The target is the lateral flagellar C-ring switch protein (FliG-like) of Escherichia coli, possibly a single domain of it.

Target sequence: MRERDEEVLEQLQDEMYDFFILSRQNEEVRRRLLDEVPMEDWAVALKGTEALLRRSIYAVMPKRQVQQLEAITARLGPVPVSRIEQIRREIMGIGP

Starting nanobody, numbered sequentially along its chain: EVQLVESGGGLVQAGGSLRLSCVASGIIIEDYSIAWYRQPPGNERDWVATIVLESTYYADSVKGRFTVSRDNAKNTLYLQMNSLEPEDTATYYCWDNDNRIWGQGTLVTVSS

Backbone model:
């Protein structure tokens, strides 16, 4: 379980991708995600994600928030896997 | 399997220029957030510049002097450093924010 942090992150990335694709189809969940999740948390949650997921999330944000998120991402250094996992699970708990 | 290798460091006089390279293998760098950091002698690593998708971001200390760019055919990130100052002396590292991989670094020494 703790032996391969990258396997854990890959599994969580797949779960985030599925969650976001489904949540994007539900306007209420999408609105809550934007309102309830700070940009700092998005930056942590998106660590290790591919461009496709990142672009999909950006597409539903106001441009001003995308700039803020990118600026935070640009300066975000190393983050423990356990912190990434925690934040991703909190985000996924907002959906239905 | 993911590997980042920096090169292009060396000794340069103040006011000069260098171009650093970060060659990636095991990933397609276009898909990820890749950054340059530097570690001055006896100090901690400091953020220099990052490319996120199509956007570039710079530390205030290097804005206007440094430019990050990408050559997707060579899977390589570049850092063009102009108007170098002795304060720019450091080991420069490439950092893959998404795969959490550091390169081994390339030393830049700027003499007065």
């Amino acid at each position: 379980m703790r032996e391969r942090d990258e396997e854990v992150l890959e599994q969580l990335q797949d779960e985030m991708y599925d969650f976001f694709i489904l949540s994007r189809q539900n306007e209420e969940v999408r609105r809550r995600l934007l309102d309830e999740v700070p940009m700092e948390d998005w930056a942590v949650a998106l660590k290790g994600t591919e461009a496709l997921l990142r672009r999909s999330i950006y597409a539903v944000m106001p441009k001003r928030q995308v700039q803020q998120l990118e600026a935070i991402t640009a300066r975000l250094g190393p983050v423990p896997v356990s912190r990434i996992e925690q934040i991703r699970r909190e985000i996924m708990g907002i959906g239905p | 399997e993911v590997q980042l290798v920096e090169s292009g460091g060396g000794l340069v006089q103040a006011g000069g220029s260098l171009r650093l390279s970060c060659v990636a293998s095991g990933i397609i760098i276009e898909d990820y957030s890749i950054a340059w950091y530097r570690q001055p002698p006896g100090n901690e690593r400091d953020w220099v510049a990052t490319i996120v998708l199509e956007s570039t971001y710079y530390a205030d200390s290097v804005k206007g002097r440094f430019t990050v760019s990408r050559d997707n055919a060579k899977n390589t990130l570049y850092l063009q450093m102009n108007s170098l100052e002795p304060e720019d002396t450091a080991t420069y590292y490439c950092w893959d924010n998404d795969n959490r991989i550091w390169g081994q670094g390339t030393l830049v020494t700027v003499s007065s």

All structures and binding changes described here come from computer prediction, not laboratory measurement.

## Round 1

Problem: What does V52H+D98W, in the binder's CDR2 and CDR3, do to the starting design?

Solution: Predicted binding is reduced. Both positions gain bulky rings, but neither the start nor the variant docks convincingly, so contacts cannot explain the loss. The start remains the best design so far.

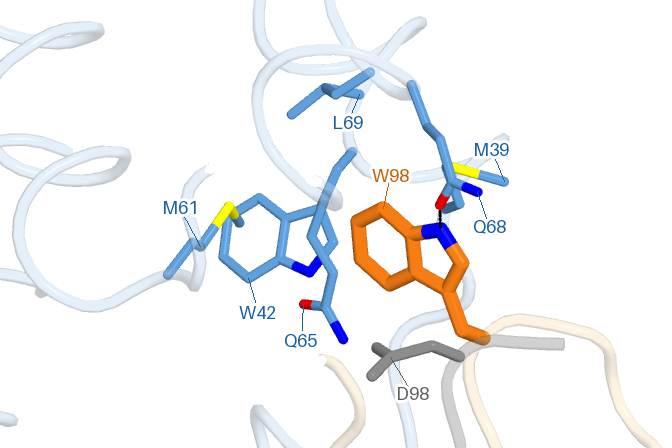
D98W near target Trp42, Met61 and Gln65, with the old binder laid onto the new pose, the old side chain gray, the new one orange and target residues blue. Each close-up shows one of several predicted models, with close polar atoms joined by dashes; some don't hold up in repeat predictions, and the text doesn't count them.

## Round 2

Problem: How does the starting design respond to L53E in CDR2?

Solution: Computed binding goes down. A hydrophobic side chain becomes acidic, but with the binder's placement uncertain, no partner can be assigned to either. Leu53 stays.

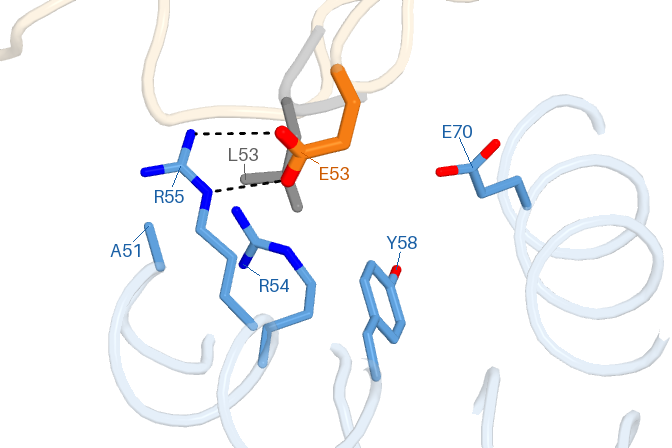
L53E with target Arg54, Arg55 and Tyr58.

## Round 3

Problem: What follows from Y57I+N97Q, in CDR2 and CDR3?

Solution: The pair is predicted to impair binding and is dropped. One mutation removes an aromatic ring and its hydroxyl, and the other lengthens an amide side chain. No dependable interface shows which matters.

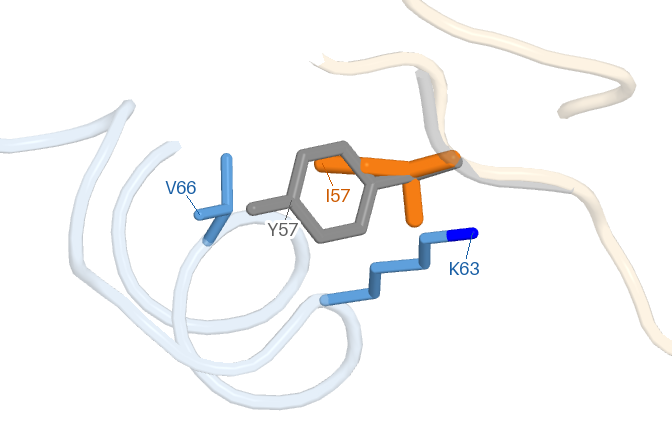
Y57I near target Lys63 and Val66, with the old binder laid onto the new pose.

## Round 4

Problem: How does N97Y fare in CDR3?

Solution: The predicted effect is negative, so Asn97 stays. Trading the small amide for a large ring leaves the docking unresolved.

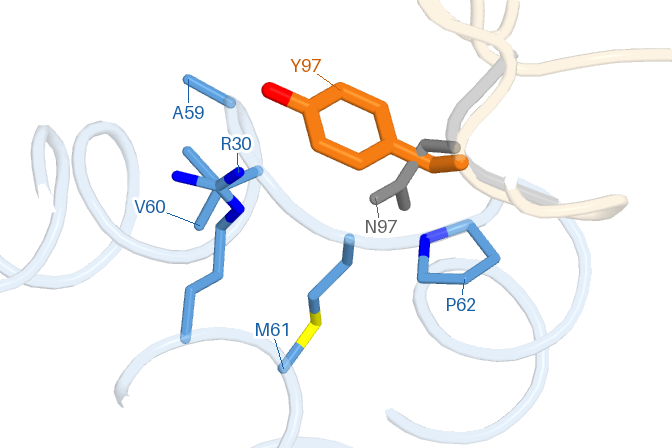
N97Y near target Arg30, Val60 and Met61, with the old binder laid onto the new pose.

## Round 5

Problem: What happens with D31T+N97Q, in CDR1 and CDR3?

Solution: The result is a predicted loss, and the pair is discarded. CDR1 gives up a negative charge while the CDR3 amide reaches farther, but there are no trustworthy contacts to compare.

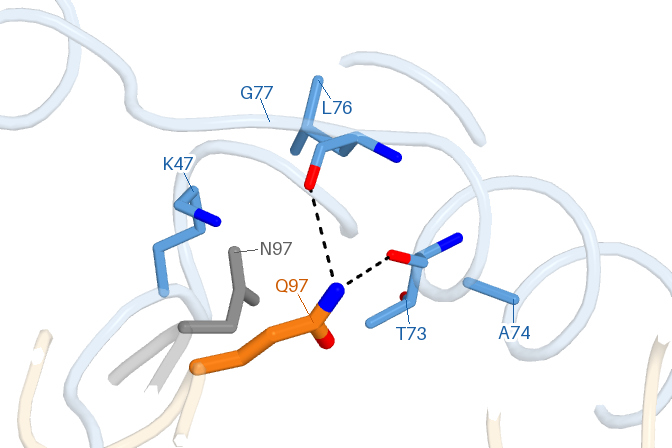
N97Q with target Lys47, Thr73 and Gly77.

## Round 6

Problem: What is the effect of E54D+Y57H, both in CDR2?

Solution: Computed binding goes down. Both side chains shrink, one remaining acidic and the other aromatic. The binder still has no clear position on the target, and neither mutation is kept.

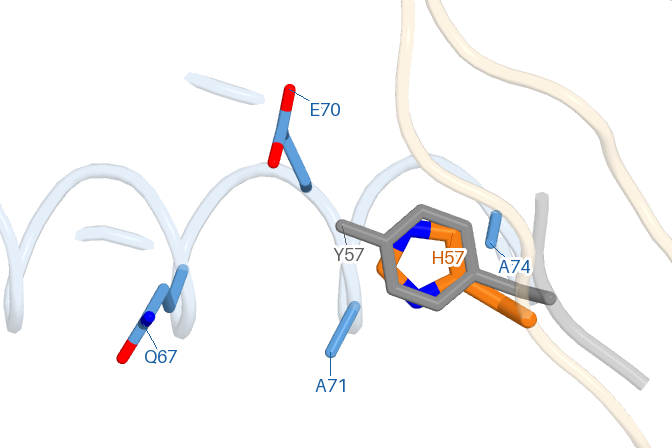
Y57H with target Glu70, Ala71 and Ala74.

## Round 7

Problem: What does D31G do in CDR1?

Solution: It is predicted to impair binding, so Asp31 stays. Glycine removes the charge and loosens the backbone, though the models are too uncertain to implicate either change.

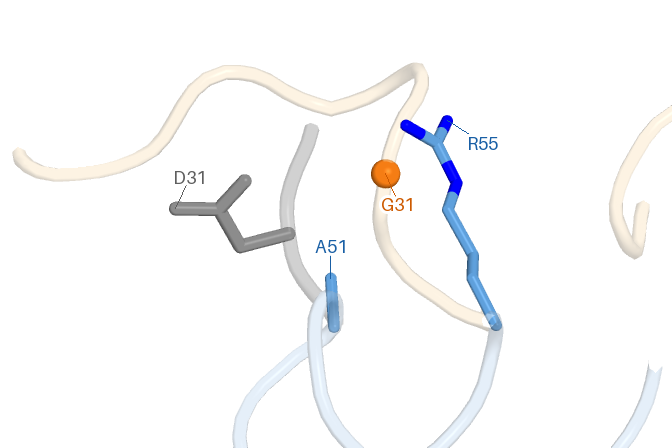
D31G with target Ala51 and Arg55.

## Round 8

Problem: How does E54Q in CDR2 compare with the start?

Solution: Predicted binding is reduced. The side chain keeps its size and loses its charge, with no reliable contacts to account for the result. The start is still the best design so far.

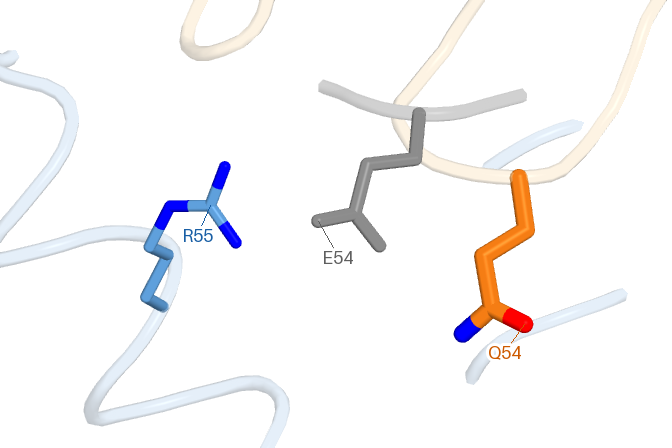
E54Q with target Arg55.

## Round 9

Problem: What comes of S33I+R100T, in CDR1 and CDR3?

Solution: Predicted binding is improved, and this becomes the best design so far. The binder now settles into a definite position. Its Ile33 rests against target Arg54, while its Thr100 has no consistent partner.

Isoleucine may suit the hydrocarbon stretch of the arginine side chain better than serine does. Removing the binder's Arg100 may also ease repulsion from a site rich in basic residues. The mutations arrive together, so neither can claim the credit alone.

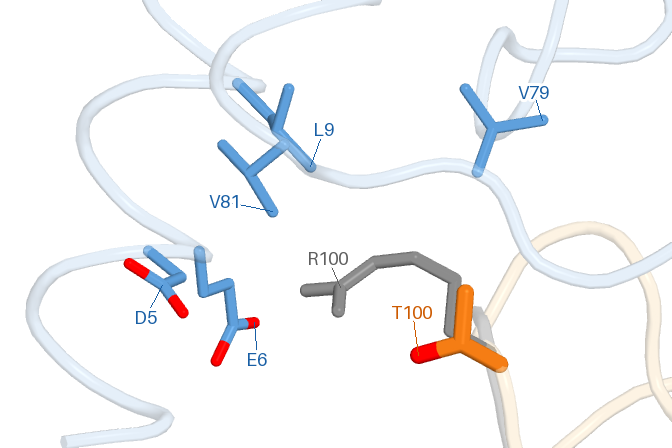
R100T with target Glu6, Val79 and Val81.

## Round 10

Problem: With S33I+R100T in place, what does Y57A do in CDR2?

Solution: It brings a large predicted loss and is rejected. The binder's Tyr57 hydrogen-bonds to target Glu70 and lies across Glu70, Ala71 and Ala74. With alanine, the docking becomes uncertain again.

The small target alanines probably leave a flat patch of helix that a ring covers well, while the hydroxyl can reach the neighboring acid. A methyl group does neither job.

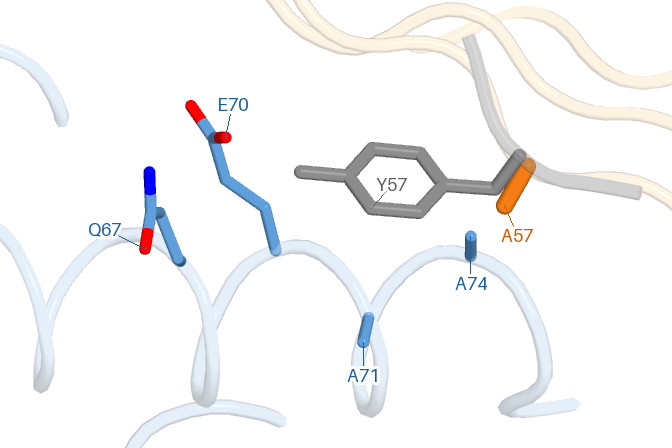
Y57A with target Glu70, Ala71 and Ala74.

## Round 11

Problem: How does the best design so far respond to D98G in CDR3?

Solution: Predicted binding is essentially unchanged, and Asp98 is retained. The aspartate sits against target Gly48, hydrogen-bonds to its backbone and forms a salt bridge with target Arg54. Glycine only grazes Gly48, and binder Asn97 also loses its hydrogen bond to target Lys47.

Other contacts appear: binder Asp31 makes a backbone-to-backbone hydrogen bond with target Ala51, binder Leu53 meets the same alanine, and binder Trp95 meets target Gly77. These may offset the losses.

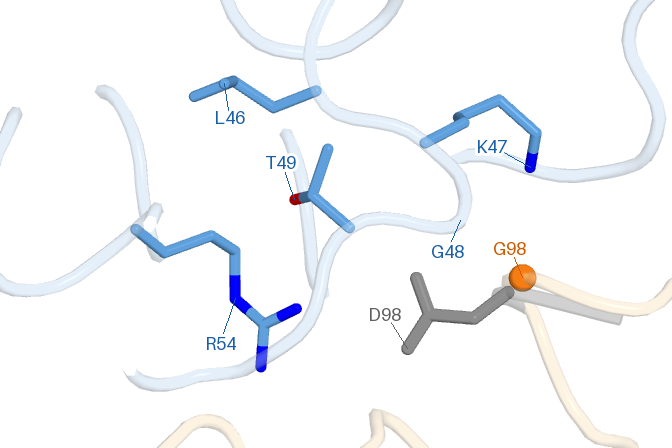
D98G with target Lys47, Gly48 and Arg54.

## Round 12

Problem: What is the effect of Y58Q in the binder's CDR2?

Solution: Computed binding stays about level, and the mutation is not carried forward. Neither side chain has a lasting contact with the target, which probably explains why this tyrosine is replaceable when its neighbor, Tyr57, is so sensitive.

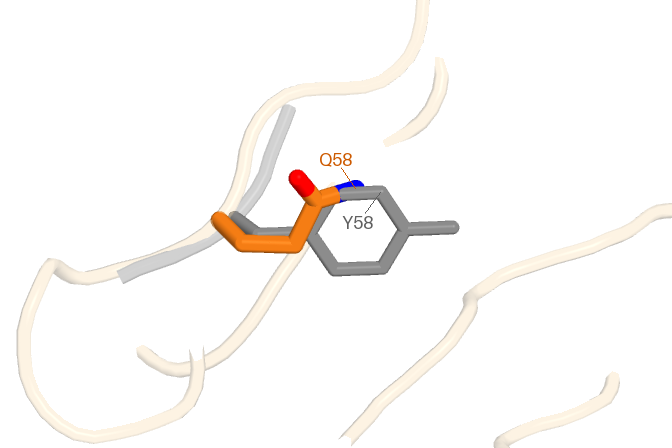
Y58Q, with no target residue close enough to be drawn.

## Round 13

Problem: What happens with D98E in CDR3?

Solution: The predicted effect is negative, so Asp98 stays. The variant no longer docks with confidence, and nothing dependable replaces the aspartate's contacts with target Gly48 and Arg54.

Glutamate keeps the charge but is one methylene longer. Since glycine is tolerated, the likelier problem is fitting a longer side chain against the target loop.

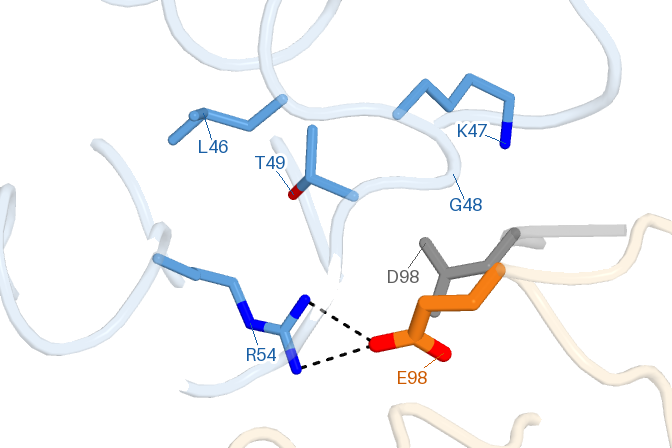
D98E with target Lys47, Gly48 and Arg54.

## Round 14

Problem: What does L53E in CDR2 do now that the binder carries S33I+R100T?

Solution: Computed binding goes up sharply, making this the best design so far. Leu53 leans on target Arg55 and Tyr58. Glu53 preserves that packing and adds salt bridges with target Arg54 and Arg55, apparently combining enough hydrocarbon length with a complementary charge.

Target Arg55 also gains a salt bridge with binder Asp31 and a hydrogen bond with the backbone of binder Glu30. Binder Tyr37 hydrogen-bonds to the backbone of target Gly77, while binder Asp98 gives up its salt bridge with Arg54.

The same mutation is a predicted loss in round 2. This suggests that the acid helps only once the rest of the binder holds it beside the arginines.

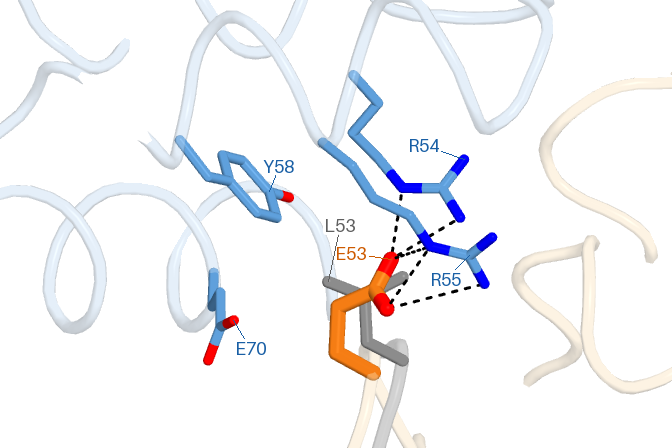
L53E with target Arg54, Arg55 and Tyr58.

## Round 15

Problem: How does T50F+E53D, both in CDR2, fare against the best design so far?

Solution: Predicted binding is greatly reduced, and the pair is dropped. Binder Thr50 fits against target Ala74 and hydrogen-bonds to its backbone, while binder Glu53 engages target Arg54, Arg55 and Tyr58. The variant has no convincing placement.

Phenylalanine lacks the hydroxyl and may crowd the helix, and aspartate may be too short to serve both arginines. Either mutation, or both, could be responsible.

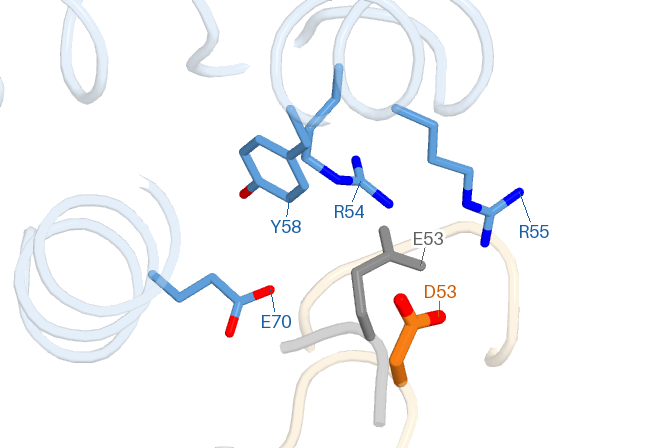
E53D with target Arg54, Arg55 and Tyr58, with the variant laid onto the earlier design's pose.

## Round 16

Problem: What does T100E do in CDR3?

Solution: It gives a predicted gain and is kept. Thr100 has no regular hold on the target, whereas Glu100 lies along target Lys47, forms a salt bridge with it and hydrogen-bonds to the backbone of target Val79. Binder Ile33 also picks up target Thr73.

Added reach and negative charge seem to put an idle position to work. That fits the idea that the original arginine was poorly matched to a nearby lysine.

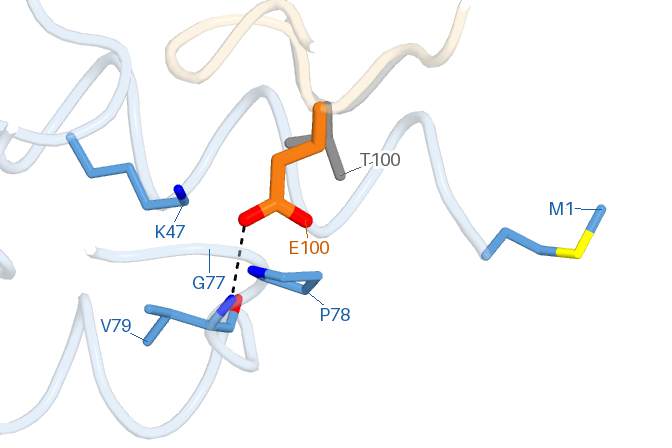
T100E with target Lys47, Pro78 and Val79.

## What the target favors

The best design overall carries S33I+L53E+R100E relative to the start. Its predicted binding is greatly improved, and its interface is modelled with confidence.

Final sequence: EVQLVESGGGLVQAGGSLRLSCVASGIIIEDYIIAWYRQPPGNERDWVATIVEESTYYADSVKGRFTVSRDNAKNTLYLQMNSLEPEDTATYYCWDNDNEIWGQGTLVTVSS

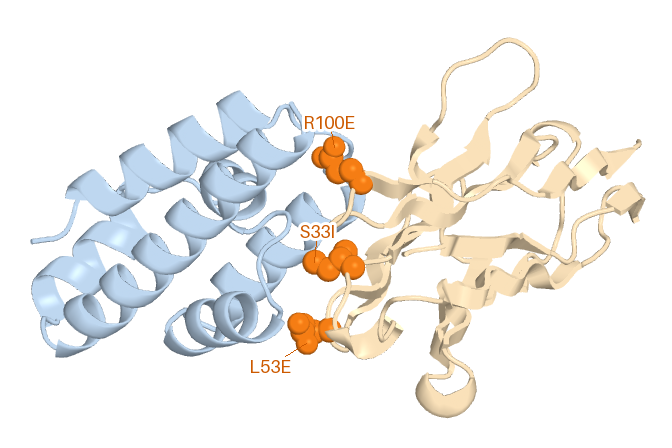
The whole final complex, with the target pale blue, the binder pale orange and side chains that differ from the start as orange spheres.

The predictions favor acids facing the target's basic residues. Binder Glu53 pairs with Arg54 and Arg55, Asp31 with Arg55, and Glu100 with Lys47. Between these regions, the binder's hydrophobic Ile33 covers target Arg54 and Thr73, although its contribution is never tested alone.

The target helix from Glu70 to Arg75 favors close packing combined with hydrogen bonds. Binder Tyr57 supplies both, as do the small Thr50 and framework Trp47, which bond to the backbone of target Ala74. Binder Val52 adds packing, and Ser55 bonds to target Glu70. On the target's loops, binder Trp95 covers Gly77 and Pro78, while the short, polar Asn97 and Asp98 meet Lys47 and Gly48.

The predictions argue against stripping the ring from binder position 57, lengthening Asp98 to glutamate, or combining a bulky residue at 50 with a shorter acid at 53. Glycine at 98 and glutamine at 58 are tolerated. Context matters too: glutamate at 53 is predicted to help only in a binder that already has a settled position on the target.